Tuning a nanobody against a eukaryotic ABM domain-containing protein

The target is a eukaryotic ABM domain-containing protein, or possibly one domain of it, with this sequence: MVYTIVVHLQALPDKVEEVKQKLKEASEVYRKDQETIDWFVMQDPKDETKFCIVERYEKESSQQYHLNNPTFDPYVVPRLANDMDLTRWEEF

The starting binder is a nanobody (VHH) with this sequence: EVQLVESGGGLVQPGRSLTLSCAASGFSFDGYLLGWYRQAPGKQRELVAAIRGGRTYYADSVKGRFTISRDNAKNSIYLQMNSLRPEDTALYYCAALDLYSYETYWGQGTQVTVSS

The predicted pose of the binder on its target:
């Protein structure tokens, strides 16, 4: 079953454009990770500081390829207002 | 409880070296992105170096001068800082990002001052 992760995050108000750019770069790289179906980012149309990431993997264990190479995560973390909120799902 | 305690900061002259240490407790490194971040007065916190498995990540401003390493037996990470410059003056934080939950844990920081 496709294993899906939904992440909500909020950029610091003065870091919105930097976070947006880093997430765009991340999506281009992470979606190519092994056994990754898709990895994409959305911005809240009513609050530009808020972003949502959808990560879609072939199976739960497939996420390990992403977790072994978190290339952009070190650069994004210091620009966030709070901890990310992560939930895990199975598609049907 | 996850705890991170930095040490090794101080006052050093330009061109000298310093090693920072971060002792971690309350977790195993295997699920975490570990790193060093710094914040100078009036500036934003920025990445210095991070480590995950066999991969390391560096800010461009420190690449070639700084080296991050870890010692799993001591549950510690280190930052070797060579060829220090005045612009490296900052409060240096150890951080751990839980890659499963995306929670980030921060130490309280250790001050590095590079001055004549």
């Amino acid at each position: 079953m496709v294993y899906t992760i939904v992440v909500h995050l909020q950029a610091l108000p003065d870091k919105v454009e930097e976070v947006k750019q880093k997430l765009k770069e991340a999506s281009e790289v992470y979606r190519k990770d092994q056994e990754t179906i898709d990895w994409f980012v959305m911005q809240d149309p009513k609050d530009e500081t808020k972003f949502c990431i959808v990560e879609r993997y072939e199976k739960e264990s497939s996420q390990q390829y992403h977790l072994n190479n978190p290339t952009f995560d070190p650069y994004v973390v210091p620009r966030l207002a709070n901890d990310m909120d992560l939930t895990r799902w199975e598609e049907f | 409880e996850v705890q991170l305690v930095e040490s090794g900061g101080g006052l050093v002259q330009p061109g000298r070296s310093l090693t920072l240490s971060c002792a971690a407790s309350g977790f195993s490194f295997d699920g975490y992105l570990l790193g060093w971040y710094r914040q100078a007065p009036g500036k934003q916190r920025e990445l210095v170096a991070a480590i995950r498995g066999g991969r390391t990540y560096y800010a461009d401003s420190v690449k070639g001068r700084f080296t991050i390493s870890r010692d799993n037996a001591k549950n510690s990470i280190y930052l070797q800082m060579n060829s220090l410059r005045p612009e490296d003056t900052a409060l240096y934080y150890c951080a751990a990002l839980d890659l499963y939950s995306y929670e980030t844990y921060w130490g309280q920081g250790t001050q590095v001052t590079v001055s004549s």

All structures and binding effects described here come from computation, and none has been measured. Residues are numbered sequentially along each chain, not by an antibody scheme.

The starting nanobody uses its three binding loops (CDRs) and part of its framework. Its Leu33, Leu47, Ala50 and Tyr57 gather around target Pro74, while its Arg52, Tyr57 and Leu99 rest against target Pro70. In CDR3, the backbone of Tyr100 hydrogen-bonds to target Arg88, and Tyr102 lies on target Val7, Met84 and Leu86 while hydrogen-bonding to His66. From the framework, Tyr37 hydrogen-bonds to the backbone of target Pro74, and Gln44 to target Asp14. Each mutant is built on, and compared with, the best design so far, called the incumbent.

1. Leu33→Ile/Arg52→Lys gives a poorer predicted binder. In the incumbent, Leu33 of CDR1 touches target Asp73 and Pro74, while Arg52 of CDR2 lies against target Pro70 and hydrogen-bonds to the backbone of Leu67. Both swaps look conservative, but isoleucine branches closer to the backbone and lysine lacks arginine's flat guanidinium group. The mutant cannot be placed reliably on the target, and either mutation could be responsible. The starting design stays.

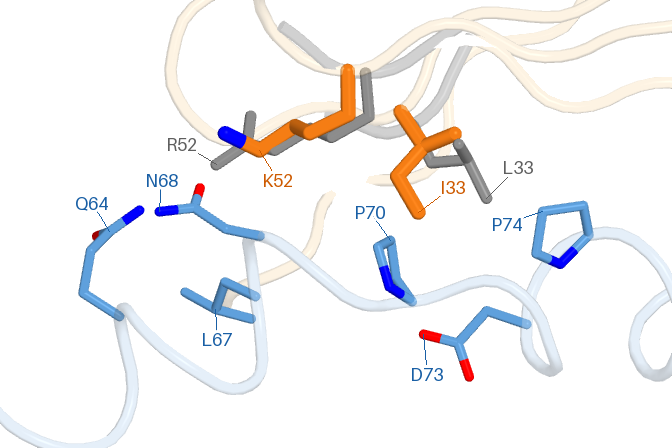
Arg52→Lys and Leu33→Ile, with old side chains in gray, new ones in orange, and target residues including Leu67, Pro70, Asp73 and Pro74 in blue. Dashes in these pictures mark polar contacts in a single prediction; some don't hold up in repeat predictions, and the text doesn't count them.

2. Gly53→Asn is predicted to be advantageous. The glycine, in CDR2, has no lasting contact with the target, whereas the asparagine hydrogen-bonds to target Asn68. An amide side chain can both donate and accept hydrogen bonds, so it suits this polar neighbor, and the added bond plausibly explains the gain. This mutant becomes the incumbent.

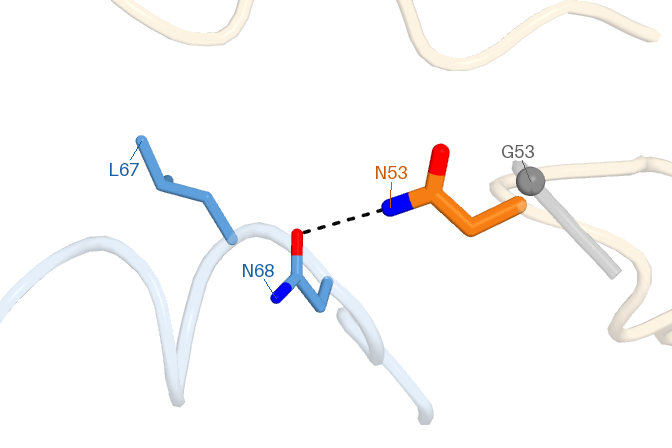
Gly53→Asn beside target Leu67 and Asn68.

3. With Arg55→Tyr, predicted binding is weaker. Arg55 of CDR2 leans on target Asn69, but the tyrosine only grazes Asn68. Binder Leu97 picks up target Asp73, yet binder Tyr37, Asn53 and Tyr57 lose their hydrogen bonds to the target. In this pose, a rigid ring seems to unsettle a polar network that the flexible arginine leaves intact. The incumbent is kept.

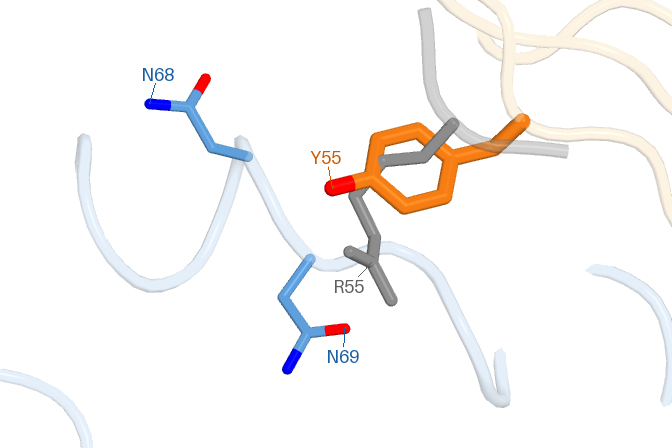
Arg55→Tyr beside target Asn68 and Asn69.

4. Ser101→Asp is predicted to be damaging. The serine, in CDR3, brushes target Met84 and Leu86, and the aspartate finds no consistent partner. Binder Leu99 gains target Asp73, but in CDR2 Arg52 leaves target Pro70, Arg55 leaves target Asn69, and Tyr57 loses its hydrogen bond to that same asparagine. The cost may therefore arise in a different loop from the mutation itself. The mutant is set aside.

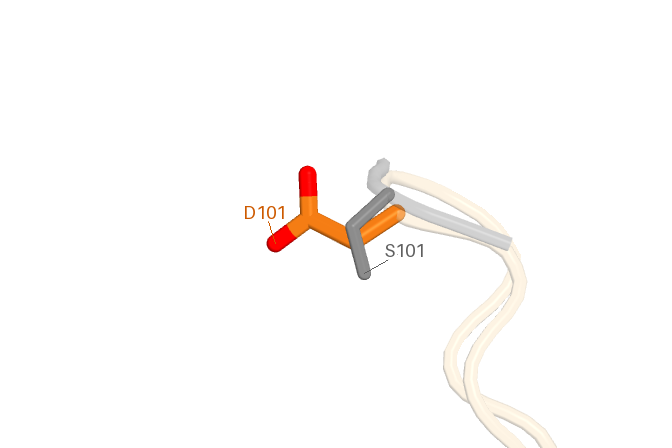
Ser101→Asp, with no target residue near enough to be drawn.

5. Ser28→Thr/Arg55→Tyr/Ser101→Asp is a poorer predicted binder. It joins the previous two mutations to a change at a CDR1 position that has no regular contact with the target. No dependable pose emerges, so the fate of the contact between binder position 55 and target Asn69 is unknown. The result agrees with the two single mutants and says little about Thr28. The incumbent still carries only Gly53→Asn.

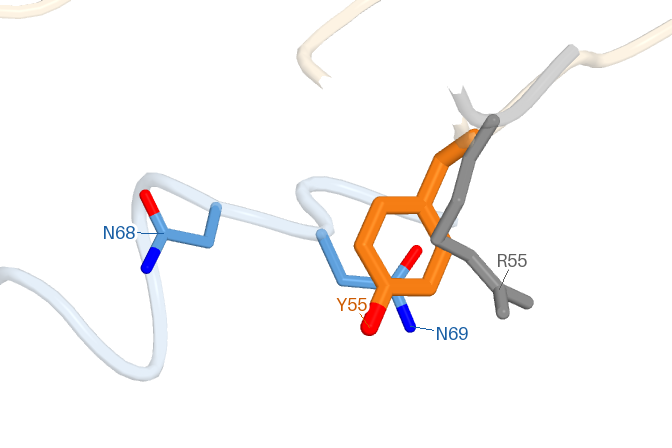
Arg55→Tyr near target Asn68 and Asn69, with the mutant laid onto the earlier design's pose.

6. With Arg52→Val/Arg55→Tyr/Ser101→Asp, predicted binding is stronger. The nanobody shifts on the target. Val52 gives up arginine's hydrogen bond to target Leu67 and sits against both Pro70 and Pro74, Tyr55 settles on target Thr71, and Asp101 lightly touches target Leu86 and Arg88. Binder Leu47 and Tyr57 reach target Pro78, and Asn53 meets target Pro70, while framework Tyr37 and Gln44 lose their hydrogen bonds and Tyr37 leaves Pro78. A compact nonpolar valine suits proline rings and may permit a seating in which the two previously unfavorable mutations fit. It is never tested alone, however, so the credit belongs to the combination. All three mutations pass into the new incumbent.

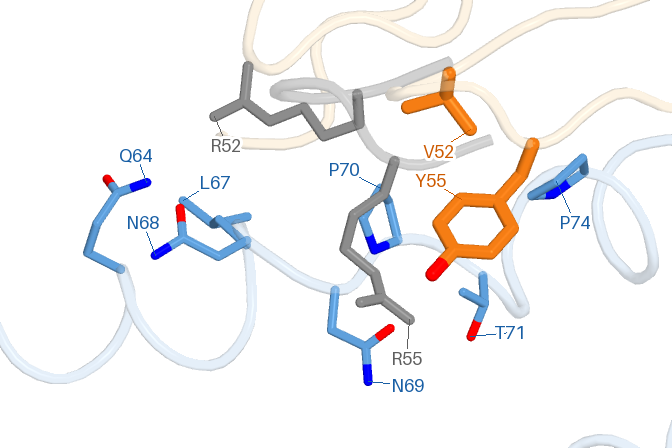
Arg52→Val and Arg55→Tyr with target residues including Leu67, Asn69, Pro70, Thr71 and Pro74.

7. Leu33→Asn/Tyr57→Met is predicted to be severely damaging. In the incumbent, Leu33 covers target Asp73 and Pro74, and Tyr57 spans target Pro74 and Pro78. The mutant has no trustworthy pose. Asparagine puts a polar amide where a hydrocarbon was, and methionine removes an aromatic face of the kind that stacks well on proline. Poorer coverage of the prolines is a reasonable guess, though the two effects cannot be separated. Neither mutation is kept.

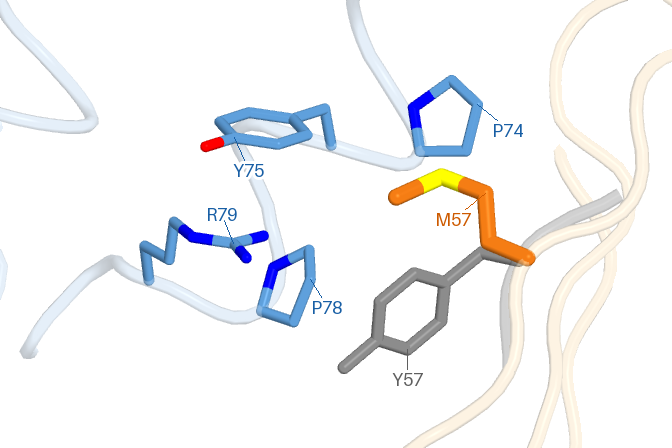
Tyr57→Met near target Pro74, Tyr75, Pro78 and Arg79, with the mutant laid onto the earlier design's pose.

8. Val52→Met/Tyr100→Thr/Tyr102→Trp yields a far poorer predicted binder. All three original residues are engaged: Val52 with target Pro70 and Pro74, Tyr100 with target Gln63 and Arg88, and Tyr102 with target Val7, Met84 and Leu86. Tyr102 also now hydrogen-bonds to target Asp73. Methionine and tryptophan might crowd their sites, and threonine might leave a gap, but without a reliable model of the complex none can be singled out. The incumbent stands.

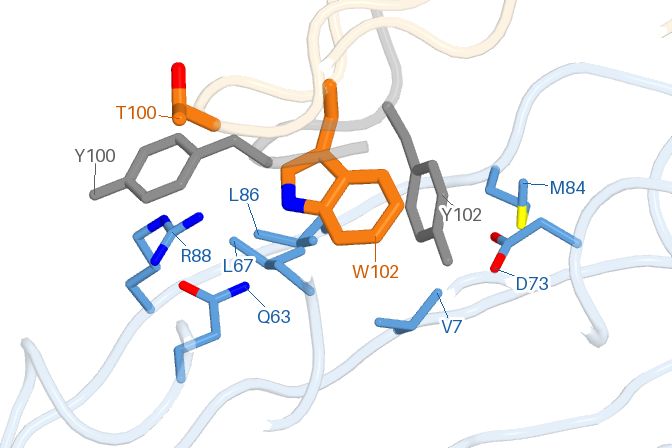
Tyr102→Trp and Tyr100→Thr near target Val7, Gln63, Asp73, Met84, Leu86 and Arg88, with the mutant laid onto the earlier design's pose.

9. After Asn53→Asp/Tyr102→Lys, predicted binding is much weaker. The nanobody is modelled in a different pose altogether. Asn53 had rested on target Pro70, whereas Asp53 forms salt bridges with target Lys22 and Arg79. Lys102 leaves the tyrosine's nonpolar patch, pairing with target Asp33 and hydrogen-bonding to Asn69. The new charges find partners, but these apparently do not make up for the original packing. The mutant is dropped.

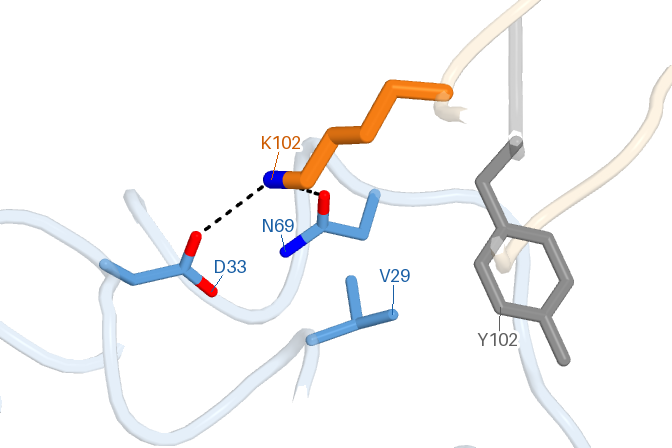
Tyr102→Lys near target Val29, Asp33 and Asn69, with the old binder laid onto the new pose.

10. Gly54→Asp/Thr56→Ile gives a better predicted binder. Neither CDR2 position keeps a contact with the target, before or after, and the only change noted at the interface is that binder Leu99 leaves target Pro70. The contacts do not explain the gain. Replacing a glycine can restrict a loop's flexibility, but that is conjecture here. Both mutations join the incumbent.

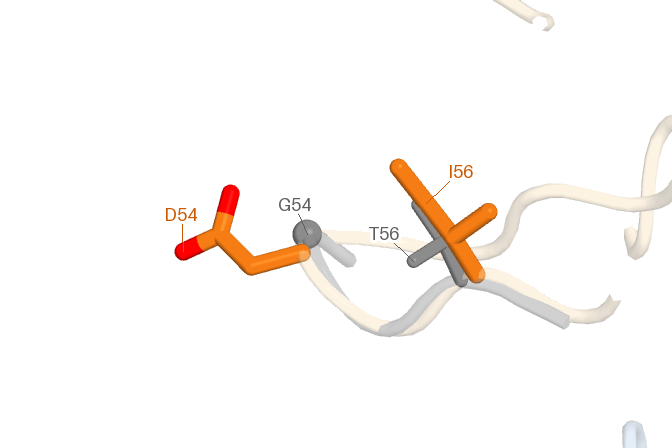
Gly54→Asp and Thr56→Ile, with no target residue close enough to appear.

11. Tyr100→Leu/Asp101→Tyr is predicted to be highly damaging. In the incumbent, Tyr100 lies against target Gln63, Leu67 and Arg88, with its backbone hydrogen-bonded to Arg88, while Asp101 just skims target Leu86 and Arg88. The mutant finds no convincing placement. Leucine may be a poor substitute for a flat ring beside arginine, or a bulky tyrosine at 101 may displace CDR3. Both mutations are discarded.

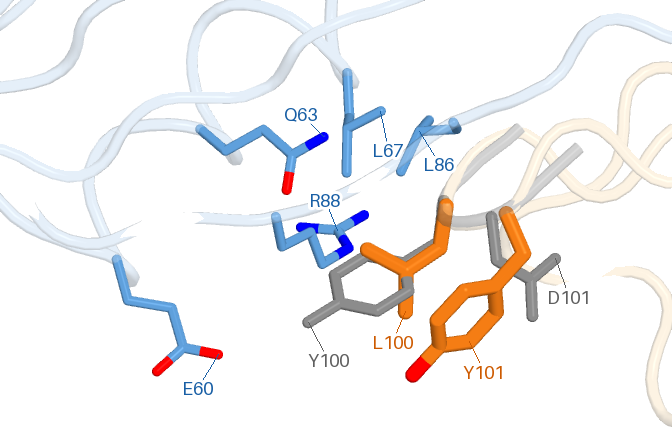
Tyr100→Leu and Asp101→Tyr with target Glu60, Gln63, Leu67, Leu86 and Arg88.

12. Tyr55→Gln/Leu97→Met makes predicted binding weaker. Gln55 keeps the tyrosine's contact with target Thr71. In CDR3, Met97 keeps target Val77 and extends to Met84, and Leu99 regains target Pro70. Since contacts are added, they do not account for the decline. Both new side chains are more flexible and may cost more to hold in place. The incumbent is unchanged.

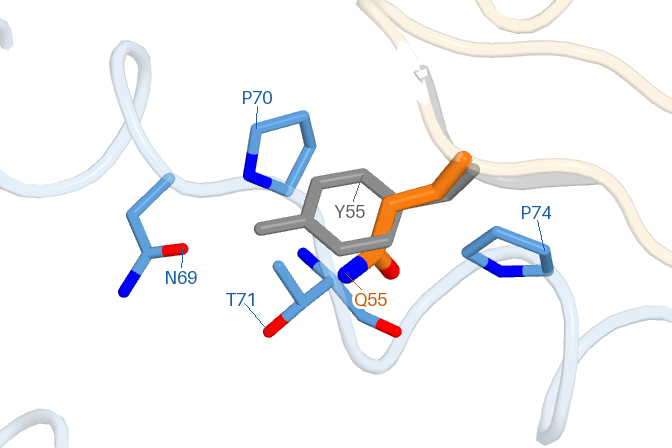
Tyr55→Gln with target Asn69, Pro70, Thr71 and Pro74.

13. Tyr57→Ile/Tyr102→Leu is a poorer predicted binder. Position 57 moves from target Pro78 to Thr71 and Tyr75. Leu102 still covers target Val7, Met84 and Leu86 but has no hydroxyl to offer Asp73. The early hydrogen bonds of binder Tyr37 and Gln44 return, while binder Leu33, Leu47 and Val52 lose target Asp73, Pro78 and Pro74, respectively. The missing bond to Asp73 or this apparent drift toward the starting arrangement could be the cause. Neither mutation is carried forward.

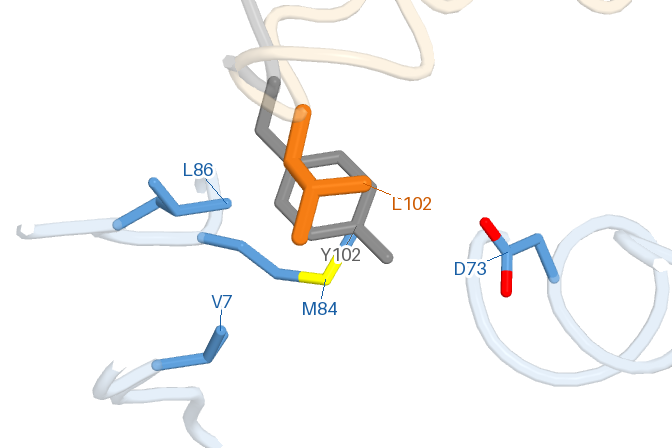
Tyr102→Leu with target Val7, Asp73, Met84 and Leu86.

14. With Tyr102→Lys alone, predicted binding is far weaker. The lysine forms a salt bridge with target Asp73 and still touches Met84 and Leu86, but loses Val7. Binder Asp101 also gains a salt bridge with target Arg88, and Leu99 returns to target Pro70. This mutant isolates position 102 and suggests that a thin, charged side chain cannot replace a ring on this nonpolar patch, probably in part because stripping water from a charge is costly. The incumbent keeps its tyrosine.

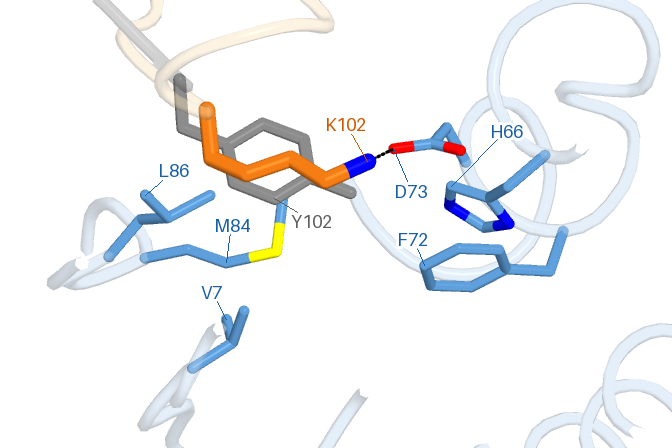
Tyr102→Lys with target Val7, His66, Phe72, Asp73, Met84 and Leu86.

15. Tyr102→Pro is predicted to be very damaging. No credible pose is obtained. Proline is probably too short to cover target Val7, Met84 and Leu86 as tyrosine does, and it cannot donate a hydrogen bond to Asp73. It also constrains the backbone, which could reshape CDR3. The mutant is rejected.

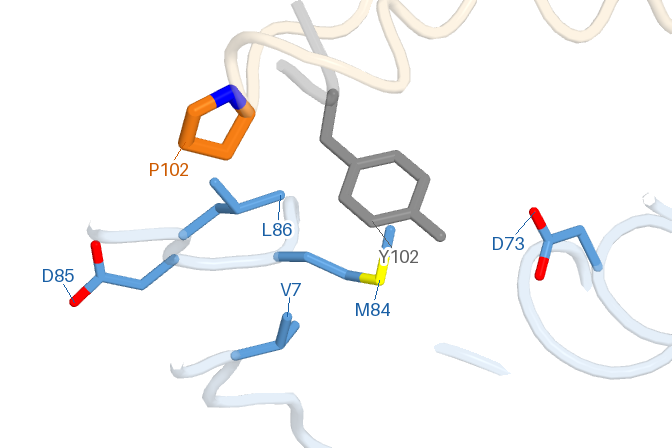
Tyr102→Pro with target Val7, Asp73, Met84, Asp85 and Leu86.

16. Leu34→Met/Glu103→Lys is predicted to be advantageous. Neither position 34 in CDR1 nor position 103 in CDR3 holds a contact with the target in either design, so the contacts offer no explanation. They adjoin binder Leu33 and Tyr102, and an indirect effect on loop shape or overall charge is possible. The pair is adopted together into the incumbent.

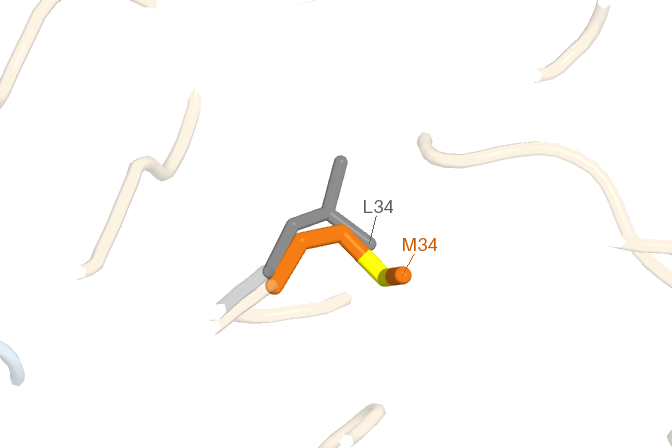
Leu34→Met, with no target residue within drawing range.

17. Leu99→Ile/Tyr100→Glu produces a much poorer predicted binder. Position 99 exchanges target Asp73 for Pro70, and binder Asn53 loses its hold on that proline. Glu100 preserves the backbone hydrogen bond to target Arg88 and touches Leu67, but the tyrosine's packing against Gln63 and Arg88 is gone, and no salt bridge replaces it. Loss of the ring is a plausible cause, although Ile99 may contribute. The incumbent is retained.

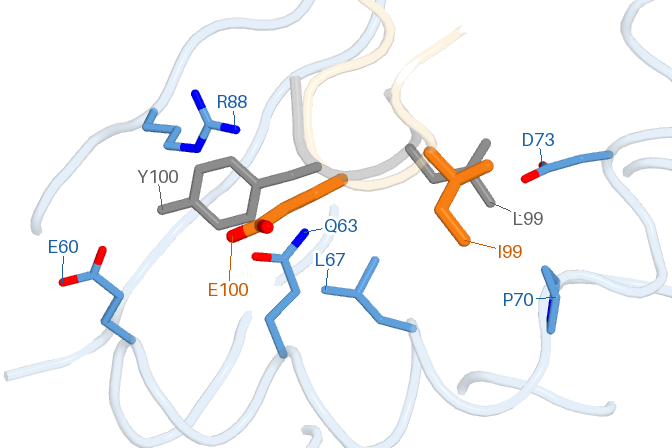
Tyr100→Glu and Leu99→Ile with target residues including Gln63, Leu67, Pro70, Asp73 and Arg88.

The best design overall is mutant 16, a far better predicted binder than the starting nanobody, with a confidently modelled interface. It carries Leu34→Met/Arg52→Val/Gly53→Asn/Gly54→Asp/Arg55→Tyr/Thr56→Ile/Ser101→Asp/Glu103→Lys.

Its sequence is: EVQLVESGGGLVQPGRSLTLSCAASGFSFDGYLMGWYRQAPGKQRELVAAIVNDYIYYADSVKGRFTISRDNAKNSIYLQMNSLRPEDTALYYCAALDLYDYKTYWGQGTQVTVSS

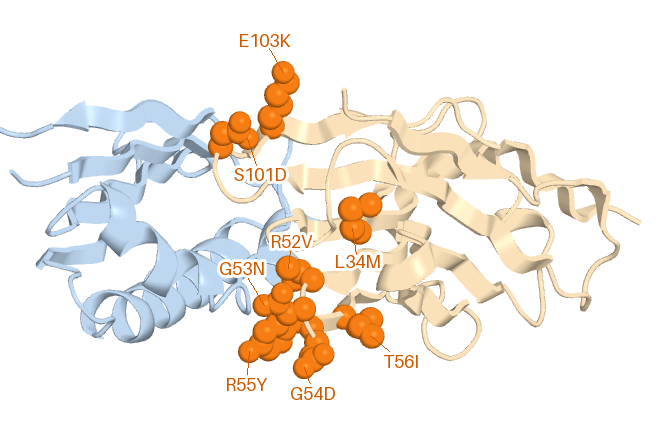
The whole final complex, with the target in pale blue, the binder in pale orange, and side chains that differ from the start as orange spheres.

For this target, the predictions favor nonpolar and aromatic cover over Pro70, Pro74 and Pro78. The binder supplies it with leucines at 33 and 47, a compact valine at 52 and tyrosines at 55 and 57, with Asn53 also resting on target Pro70. Val52, Tyr55 and Asp101 are supported as a set, since the last two are unfavorable while Arg52 remains. Nearby, binder Leu97 and Leu99 cover target Val77 and Asp73.

In CDR3, the predictions favor tyrosine at both 100 and 102. The case is clearest at 102, where the residue covers target Val7, Met84 and Leu86 and hydrogen-bonds to Asp73, and where lysine or proline alone sharply weakens predicted binding. Tyr100 lies against target Gln63 and Arg88, and every mutant lacking it is a far poorer predicted binder, though each carries other mutations too.

The predictions argue against trading this packing for charged side chains, even when salt bridges form, and against judging a mutant by added contacts alone. They also favor Asp54 with Ile56, and Met34 with Lys103, so positions beside the contact residues are worth exploring even when they do not touch the target.